Interviewer: The target is a PIN domain-containing protein from Bacteroidota: MVLSDTSIWIPYFNGEDSLDMKLKYQMIIEDKLCICPTILQEILQGTSTDIKYLKIRNTTDGLNRLECDAYKAAIGAAEIYRRLREKGVTIRKSNDCLIAWYALHFDIPLWYRDRDFDQISKYFPLRIFKDQNLAS

The starting design is a 69-residue minibinder: NKKARLFAIEQKIYETLEKIHDMKENGDDDYDYLDSLFDEAARLIAEFGDEGGEKILRIAEMLEKLLNQ

This is the structural model for those sequences.
């Protein structure tokens, strides 16, 4: 089970021709991906047409949903942000702290291209999804 | 397998709908080709069948909107 960040979803829906996106396609079919509310909002907000919105809704409705109390998630994400700031690390997108919190709380590997998560992983035990056959 | 086949059909539906949308937005007047795209979408939706559940309802609603543009 893998939590796929927005930074992996966007190139997928944009049709990027890469080994990463072929792997993502297969993982959708095999029910190996999960999603959290924050990621869903980010990818839906970015759509420019109703057809893209439809495609994303139909794809994400079939994923494994990470469900928890929203106030617990908000508090946890804020704690991540504050600890990073104490270490001199400023995460510009507060949503990245929330996404990392979901991965940490559910103990699920995170799949990402966004460097913010590299910084978070230095200070938190964030599991990182790596496919040994991927050269990215 | 059946899930992989249905997912592939679904992706072809979105591609076909996107082509229809783009042609209508651009004012493209190749009506024979546009008709063929509507026919292809309908054929793919039929192949997807009842197993689409709410997916097929949303897809059919989108096709109807494009038809009425």
């Amino acid at each position: 089970m893998v939590l796929s960040d927005t930074s992996i979803w966007i190139p997928y829906f944009n049709g990027e021709d890469s080994l990463d996106m072929k792997l993502k396609y297969q993982m959708i079919i095999e029910d190996k991906l999960c999603i959290c509310p924050t990621i869903l909002q980010e990818i839906l907000q970015g759509t420019s047409t109703d057809i893209k919105y439809l495609k994303i809704r139909n794809t994400t409705d079939g994923l494994n949903r990470l469900e928890c109390d929203a106030y617990k998630a908000a508090i946890g994400a804020a704690e991540i942000y504050r600890r990073l700031r104490e270490k001199g690390v400023t995460i510009r997108k507060s949503n990245d702290c929330l996404i990392a919190w979901y991965a940490l709380h559910f103990d699920i590997p995170l799949w990402y291209r966004d460097r913010d998560f590299d910084q978070i992983s230095k200070y938190f035990p964030l599991r990182i999804f790596k496919d040994q056959n991927l050269a990215s | 397998n059946k899930k992989a086949r249905l997912f592939a059909i679904e992706q072809k539906i979105y591609e076909t709908l996107e082509k229809i949308h783009d042609m209508k937005e651009n004012g493209d007047d190749d009506y024979d080709y546009l008709d063929s795209l509507f026919d292809e979408a309908a054929r793919l939706i039929a192949e997807f069948g009842d197993e689409g559940g709410e997916k097929i309802l949303r897809i059919a609603e989108m096709l109807e909107k494009l038809l009425n543009q």

Where do they meet?

Designer: At a mostly helical site. On binder helix 1, K3, A4 and F7 cover a patch formed by target Y25, I28, I29 and D31, while Y14, L17, E18 and H21 lie along target I51, L54, K55 and N58. Binder helix 3 adds its own K55, R58 and M62, facing target residues from D50 to D61. All structures and binding outcomes here are predicted, not measured.

Interviewer: True or false: the binder edit R58→Y would favor binding.

Designer: False; it is predicted to disfavor binding strongly. The arginine rests on target L54, hydrogen-bonds to N58 and forms a salt bridge with D61. Tyrosine makes no lasting contact, suggesting that arginine's reach and charge matter despite the nearby positive target R57.

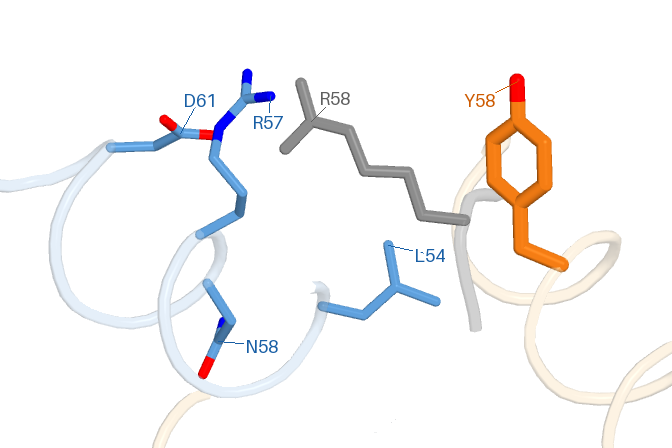
R58→Y, with the old side chain gray, the new one orange, and target L54, R57, N58 and D61 blue. These views use one predicted model apiece and draw its polar contacts as dashes; the discussion ignores those that don't recur across predictions.

Interviewer: Explain what K3→E + E10→L + Y14→L + K55→R does to binding.

Designer: It severely impairs predicted binding, and the variant has no reliable placement. Plausibly, glutamate repels target D31, which the lysine pairs with, and leucine cannot replace the tyrosine's hydrogen bond to target N58. No single edit can be blamed.

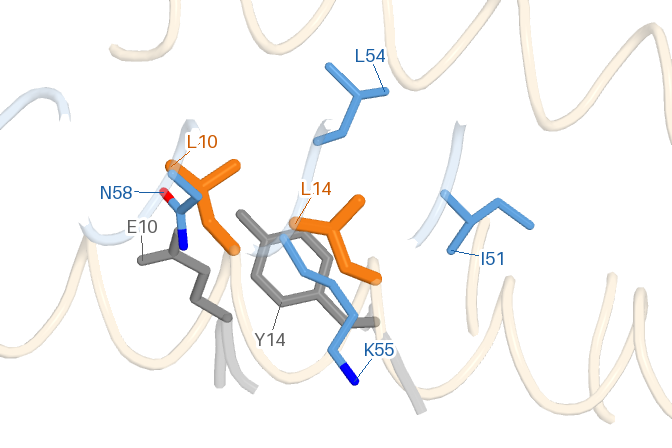
Y14→L and E10→L with target I51, L54, K55 and N58.

Interviewer: True or false: E10→Y + I59→L makes a weaker binder.

Designer: True, much weaker in the prediction. Binder Y10 settles against target N58, but binder Y14 loses its hydrogen bond there, and position 59 on helix 3 loses its faint contacts. Binder K3 also leaves target I29. New polar links to target T59 and K55 apparently cannot compensate.

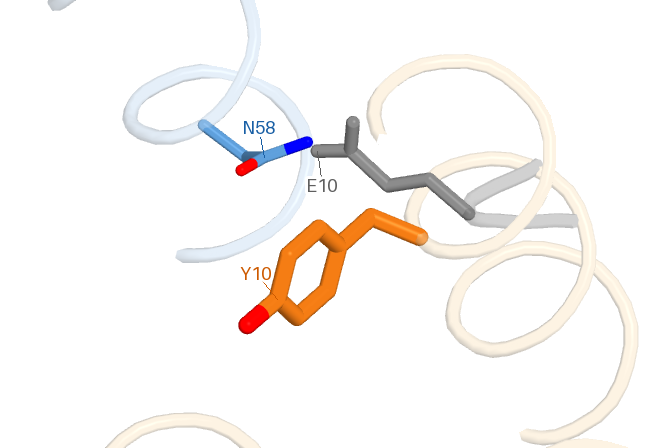
E10→Y with target N58.

Interviewer: Does K3→F + E10→V + Y14→W + M62→K make the binder stick better?

Designer: No, computed binding is far worse, with no dependable arrangement. The variant removes the charge facing target D31 and puts lysine where methionine covers target D50, I51 and L54, a largely hydrophobic spot. Either could hurt, as could the other edits.

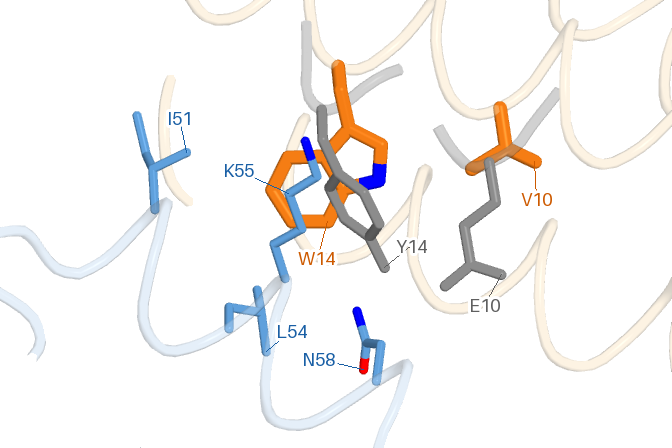
Y14→W and E10→V with target I51, L54, K55 and N58.

Interviewer: True or false: R58→I + L66→M would favor binding.

Designer: False; it is expected to disfavor binding heavily. Isoleucine only grazes target L54 and cannot make arginine's polar bonds to target N58 and D61. Binder M66, on helix 3, gains packing against target I51, seemingly too little in return.

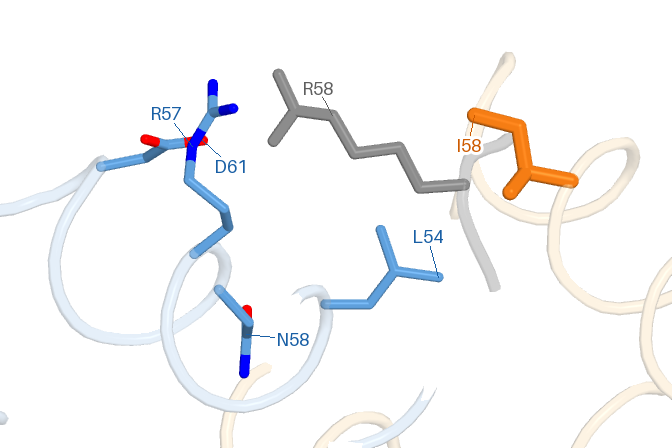
R58→I with target L54, R57, N58 and D61.

Interviewer: What does F7→Y + R58→F do to binding?

Designer: It greatly impairs modelled binding. Binder Y7 keeps the ring's contacts with target Y25, I28 and I29, reaches T59 and hydrogen-bonds to Y12. Binder F58 retains only target L54. Losing arginine's polar bonds is the likelier cause, given the result of R58→Y alone.

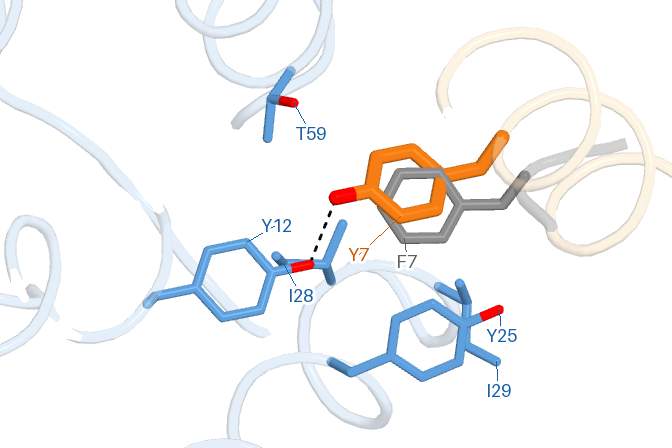
F7→Y with target Y12, Y25, I28, I29 and T59.

Interviewer: True or false: E15→P + D50→E weakens binding.

Designer: False, predicted binding strengthens, making this the best design so far. Neither binder position, 15 in helix 1 or 50 in a loop, holds a target contact before or after, so contacts don't explain the gain. Binder K3 even loses its hydrogen bond to the backbone of target I29, which therefore looks dispensable.

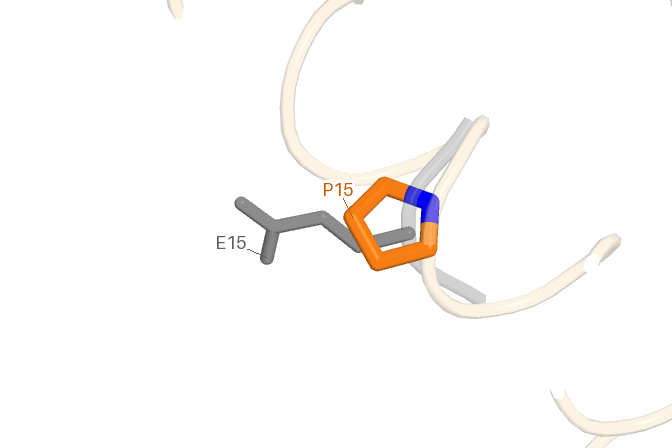
E15→P, with no target residue close enough to draw.

Interviewer: With those edits carried forward, does L17→Q make it stick better?

Designer: No, predicted binding is far worse, and the binder's placement becomes uncertain. The leucine lies against target I51, and polar glutamine is probably a poor partner for that hydrophobic side chain.

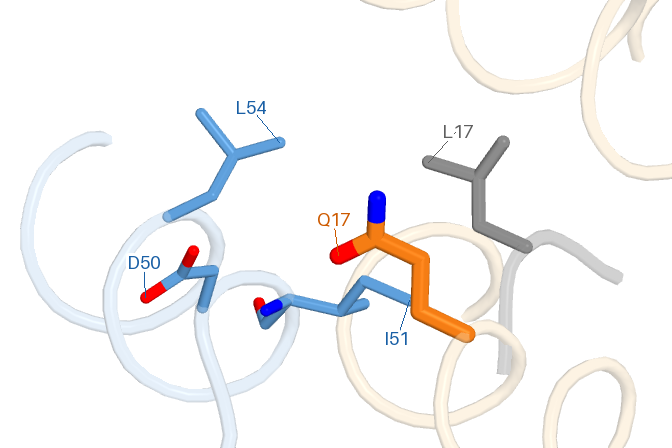
L17→Q laid onto the earlier design's pose, with target D50, I51 and L54.

Interviewer: True or false: Q11→N would favor binding.

Designer: False; computed binding is essentially unaffected, and the edit is not kept. Either amide on helix 1 merely brushes target Y25 and K55, so shortening it seems to matter little.

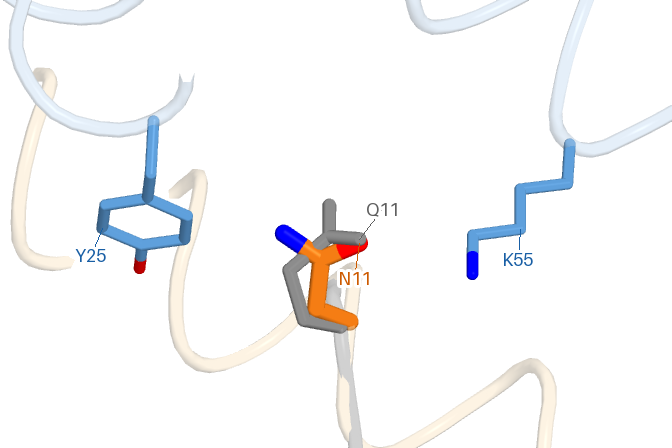
Q11→N with target Y25 and K55.

Interviewer: Explain what N1→S + T16→V + Y33→K + L67→K does.

Designer: It enhances predicted binding, and all four edits are kept. Serine, at the binder's tip, now just reaches target I29. The other positions, one on each helix, make no lasting target contact before or after. The contacts offer little explanation, and no edit earns individual credit.

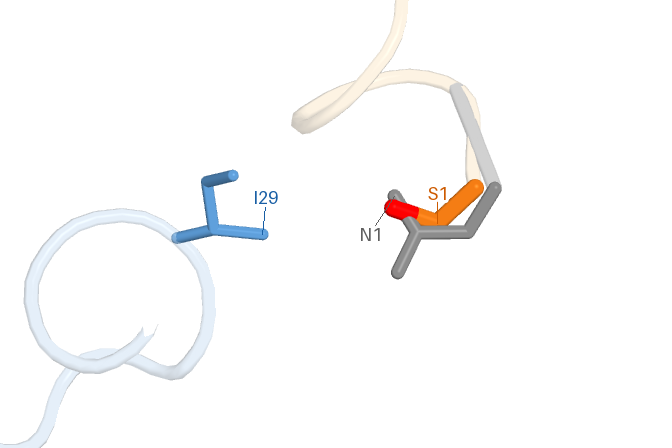
N1→S with target I29.

Interviewer: True or false: P15→D + E54→K makes a weaker binder.

Designer: True, it is predicted to be weaker than the best design so far. These positions, on binder helices 1 and 3, stay off the interface in both versions, so contacts leave the loss unexplained.

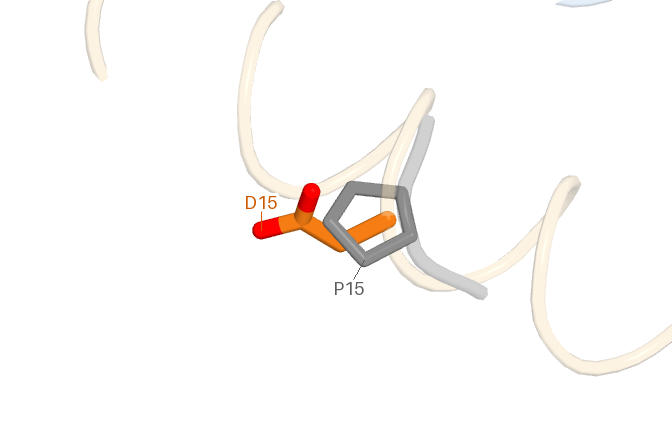
P15→D, with no target residue close enough to draw.

Interviewer: Does S1→T + K3→Y + E18→R + K55→L make it stick better?

Designer: No, modelled binding is much worse, with no trustworthy docking. Tyrosine cannot keep the salt bridge to target D31, leucine replaces a lysine now hydrogen-bonded to the backbone of target N58, and arginine reverses the charge beside target I51. Any of these might contribute.

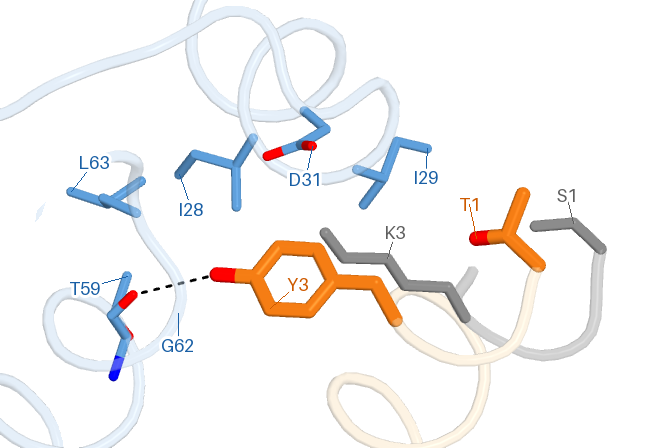
K3→Y and S1→T with target I28, I29, D31, T59, G62 and L63.

Interviewer: True or false: I56→N would favor binding.

Designer: True, according to the prediction, and it is carried forward. Neither residue at this helix 3 position steadily touches the target, but neighboring binder K55 gains a hydrogen bond from its own backbone to target N58. The benefit may come from a small local adjustment of the helix.

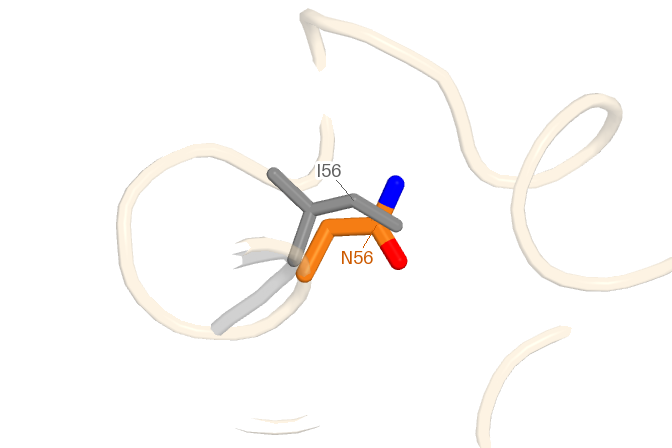
I56→N, with no target residue close enough to draw.

Interviewer: What does A8→N + Y14→F + R58→K + M62→L do to binding?

Designer: It impairs predicted binding. Packing at binder 14, 58 and 62 survives, but target N58 loses hydrogen bonds from binder 14, 58 and the backbone of 55. Lysine also misses the salt bridge to target D61. New hydrogen bonds, from binder N8 to target Y25 and binder E10 to target N58, appear insufficient.

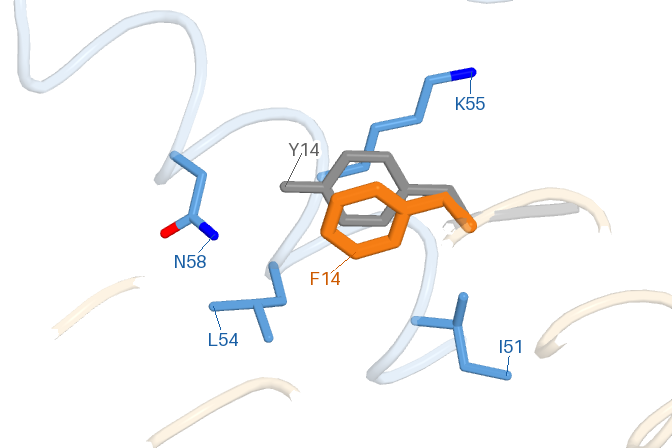
Y14→F with target I51, L54, K55 and N58.

Interviewer: True or false: A8→W + Y14→S + H21→Q + M62→V weakens binding.

Designer: True, computed binding falls sharply, and no convincing complex emerges. Serine and valine probably leave gaps over target L54, while glutamine changes a contact with target I51 and tryptophan adds bulk near target Y25. Their effects cannot be separated.

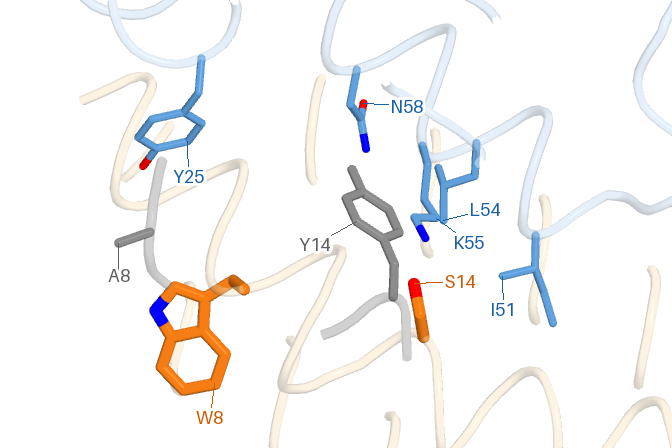
Y14→S and A8→W with target Y25, I51, L54, K55 and N58.

Interviewer: Does A4→S + E10→H + E18→G + R58→K make it stick better?

Designer: No, it is expected to bind far worse, and its position is unresolved. Serine puts a polar group where alanine meets target I29, glycine removes the side chain against target I51 and may loosen the helix, and lysine may again miss target D61.

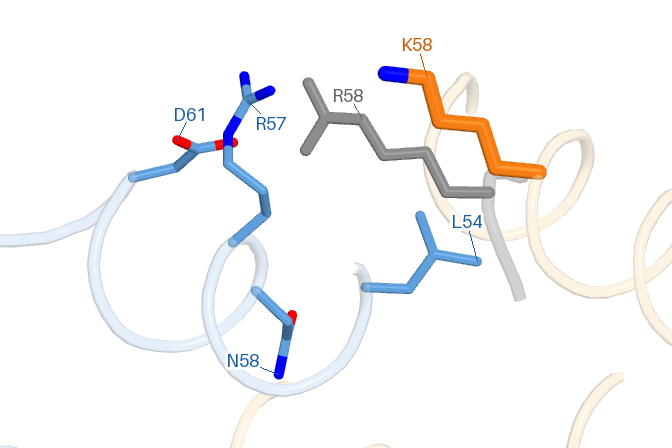
R58→K with target L54, R57, N58 and D61.

Interviewer: True or false: F7→I + E10→K would favor binding.

Designer: False; predicted binding drops steeply, with no reliable fit. Isoleucine may not span target Y25, I28 and I29 as the ring does, though the charge reversal near target N58 could also be responsible.

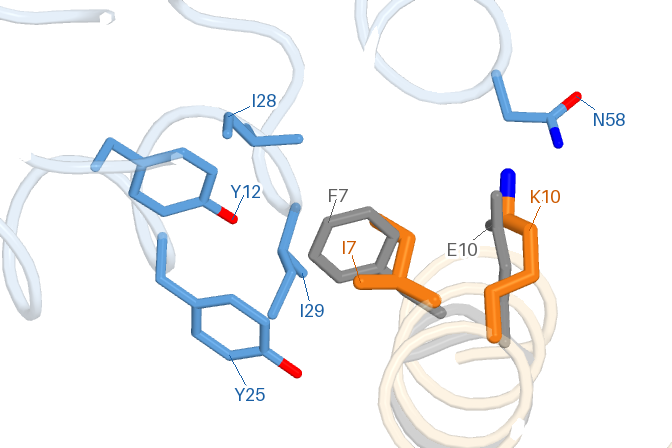
F7→I and E10→K with target Y12, Y25, I28, I29 and N58.

Interviewer: Explain what K2→L + F38→E + R43→A + F48→L does.

Designer: It impairs modelled binding, although binder K3 gains a hydrogen bond to the backbone of target I28 and binder L66 meets target I51. None of the edited positions engages the target before or after, so contacts don't explain it. The three helix 2 edits might disturb the binder's fold.

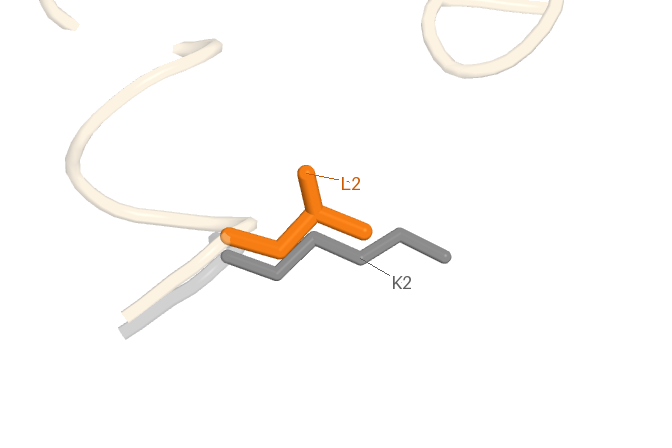
K2→L, with no target residue close enough to draw.

Interviewer: Which design is best overall?

Designer: The one carrying N1→S + E15→P + T16→V + Y33→K + D50→E + I56→N + L67→K: SKKARLFAIEQKIYPVLEKIHDMKENGDDDYDKLDSLFDEAARLIAEFGEEGGEKNLRIAEMLEKLKNQ

It is predicted to bind far better than the start, with a confidently modelled interface. The main interface residues are unchanged, but binder K55 now hydrogen-bonds with target N58, and binder K65 forms a salt bridge with target D50.

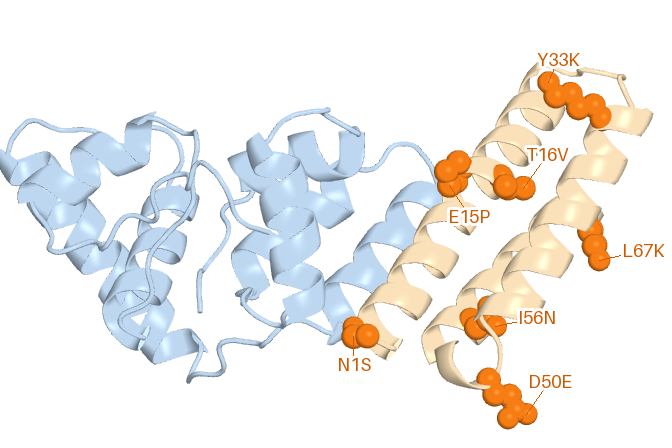
The final complex, with the target pale blue, the binder pale orange and side chains that differ from the start as orange spheres.

Interviewer: What does this target want from a binder?

Designer: The predictions favor covering two hydrophobic patches and bonding to the polar residues beside them. Target Y25, I28 and I29 take the ring of binder F7, with small A4 alongside and positive K3 reaching target D31. Target I51 and L54 take hydrophobic binder L17 and M62, flanked by E18 and H21, with positive K65 at target D50. Target N58 draws hydrogen bonds from binder Y14, K55 and R58. That tyrosine also packs against target L54 and K55, and the arginine pairs with target D61.

The clearest things to avoid are polar glutamine at binder 17 and tyrosine at 58, each harmful alone in the predictions. Every other variant replacing binder R58, or K3, F7, E10, Y14 or M62, also fares worse, though always with several edits at once. The predictions favor preserving the central contacts and exploring positions outside them, where all the gains arise, while recognizing that distant edits can hurt too.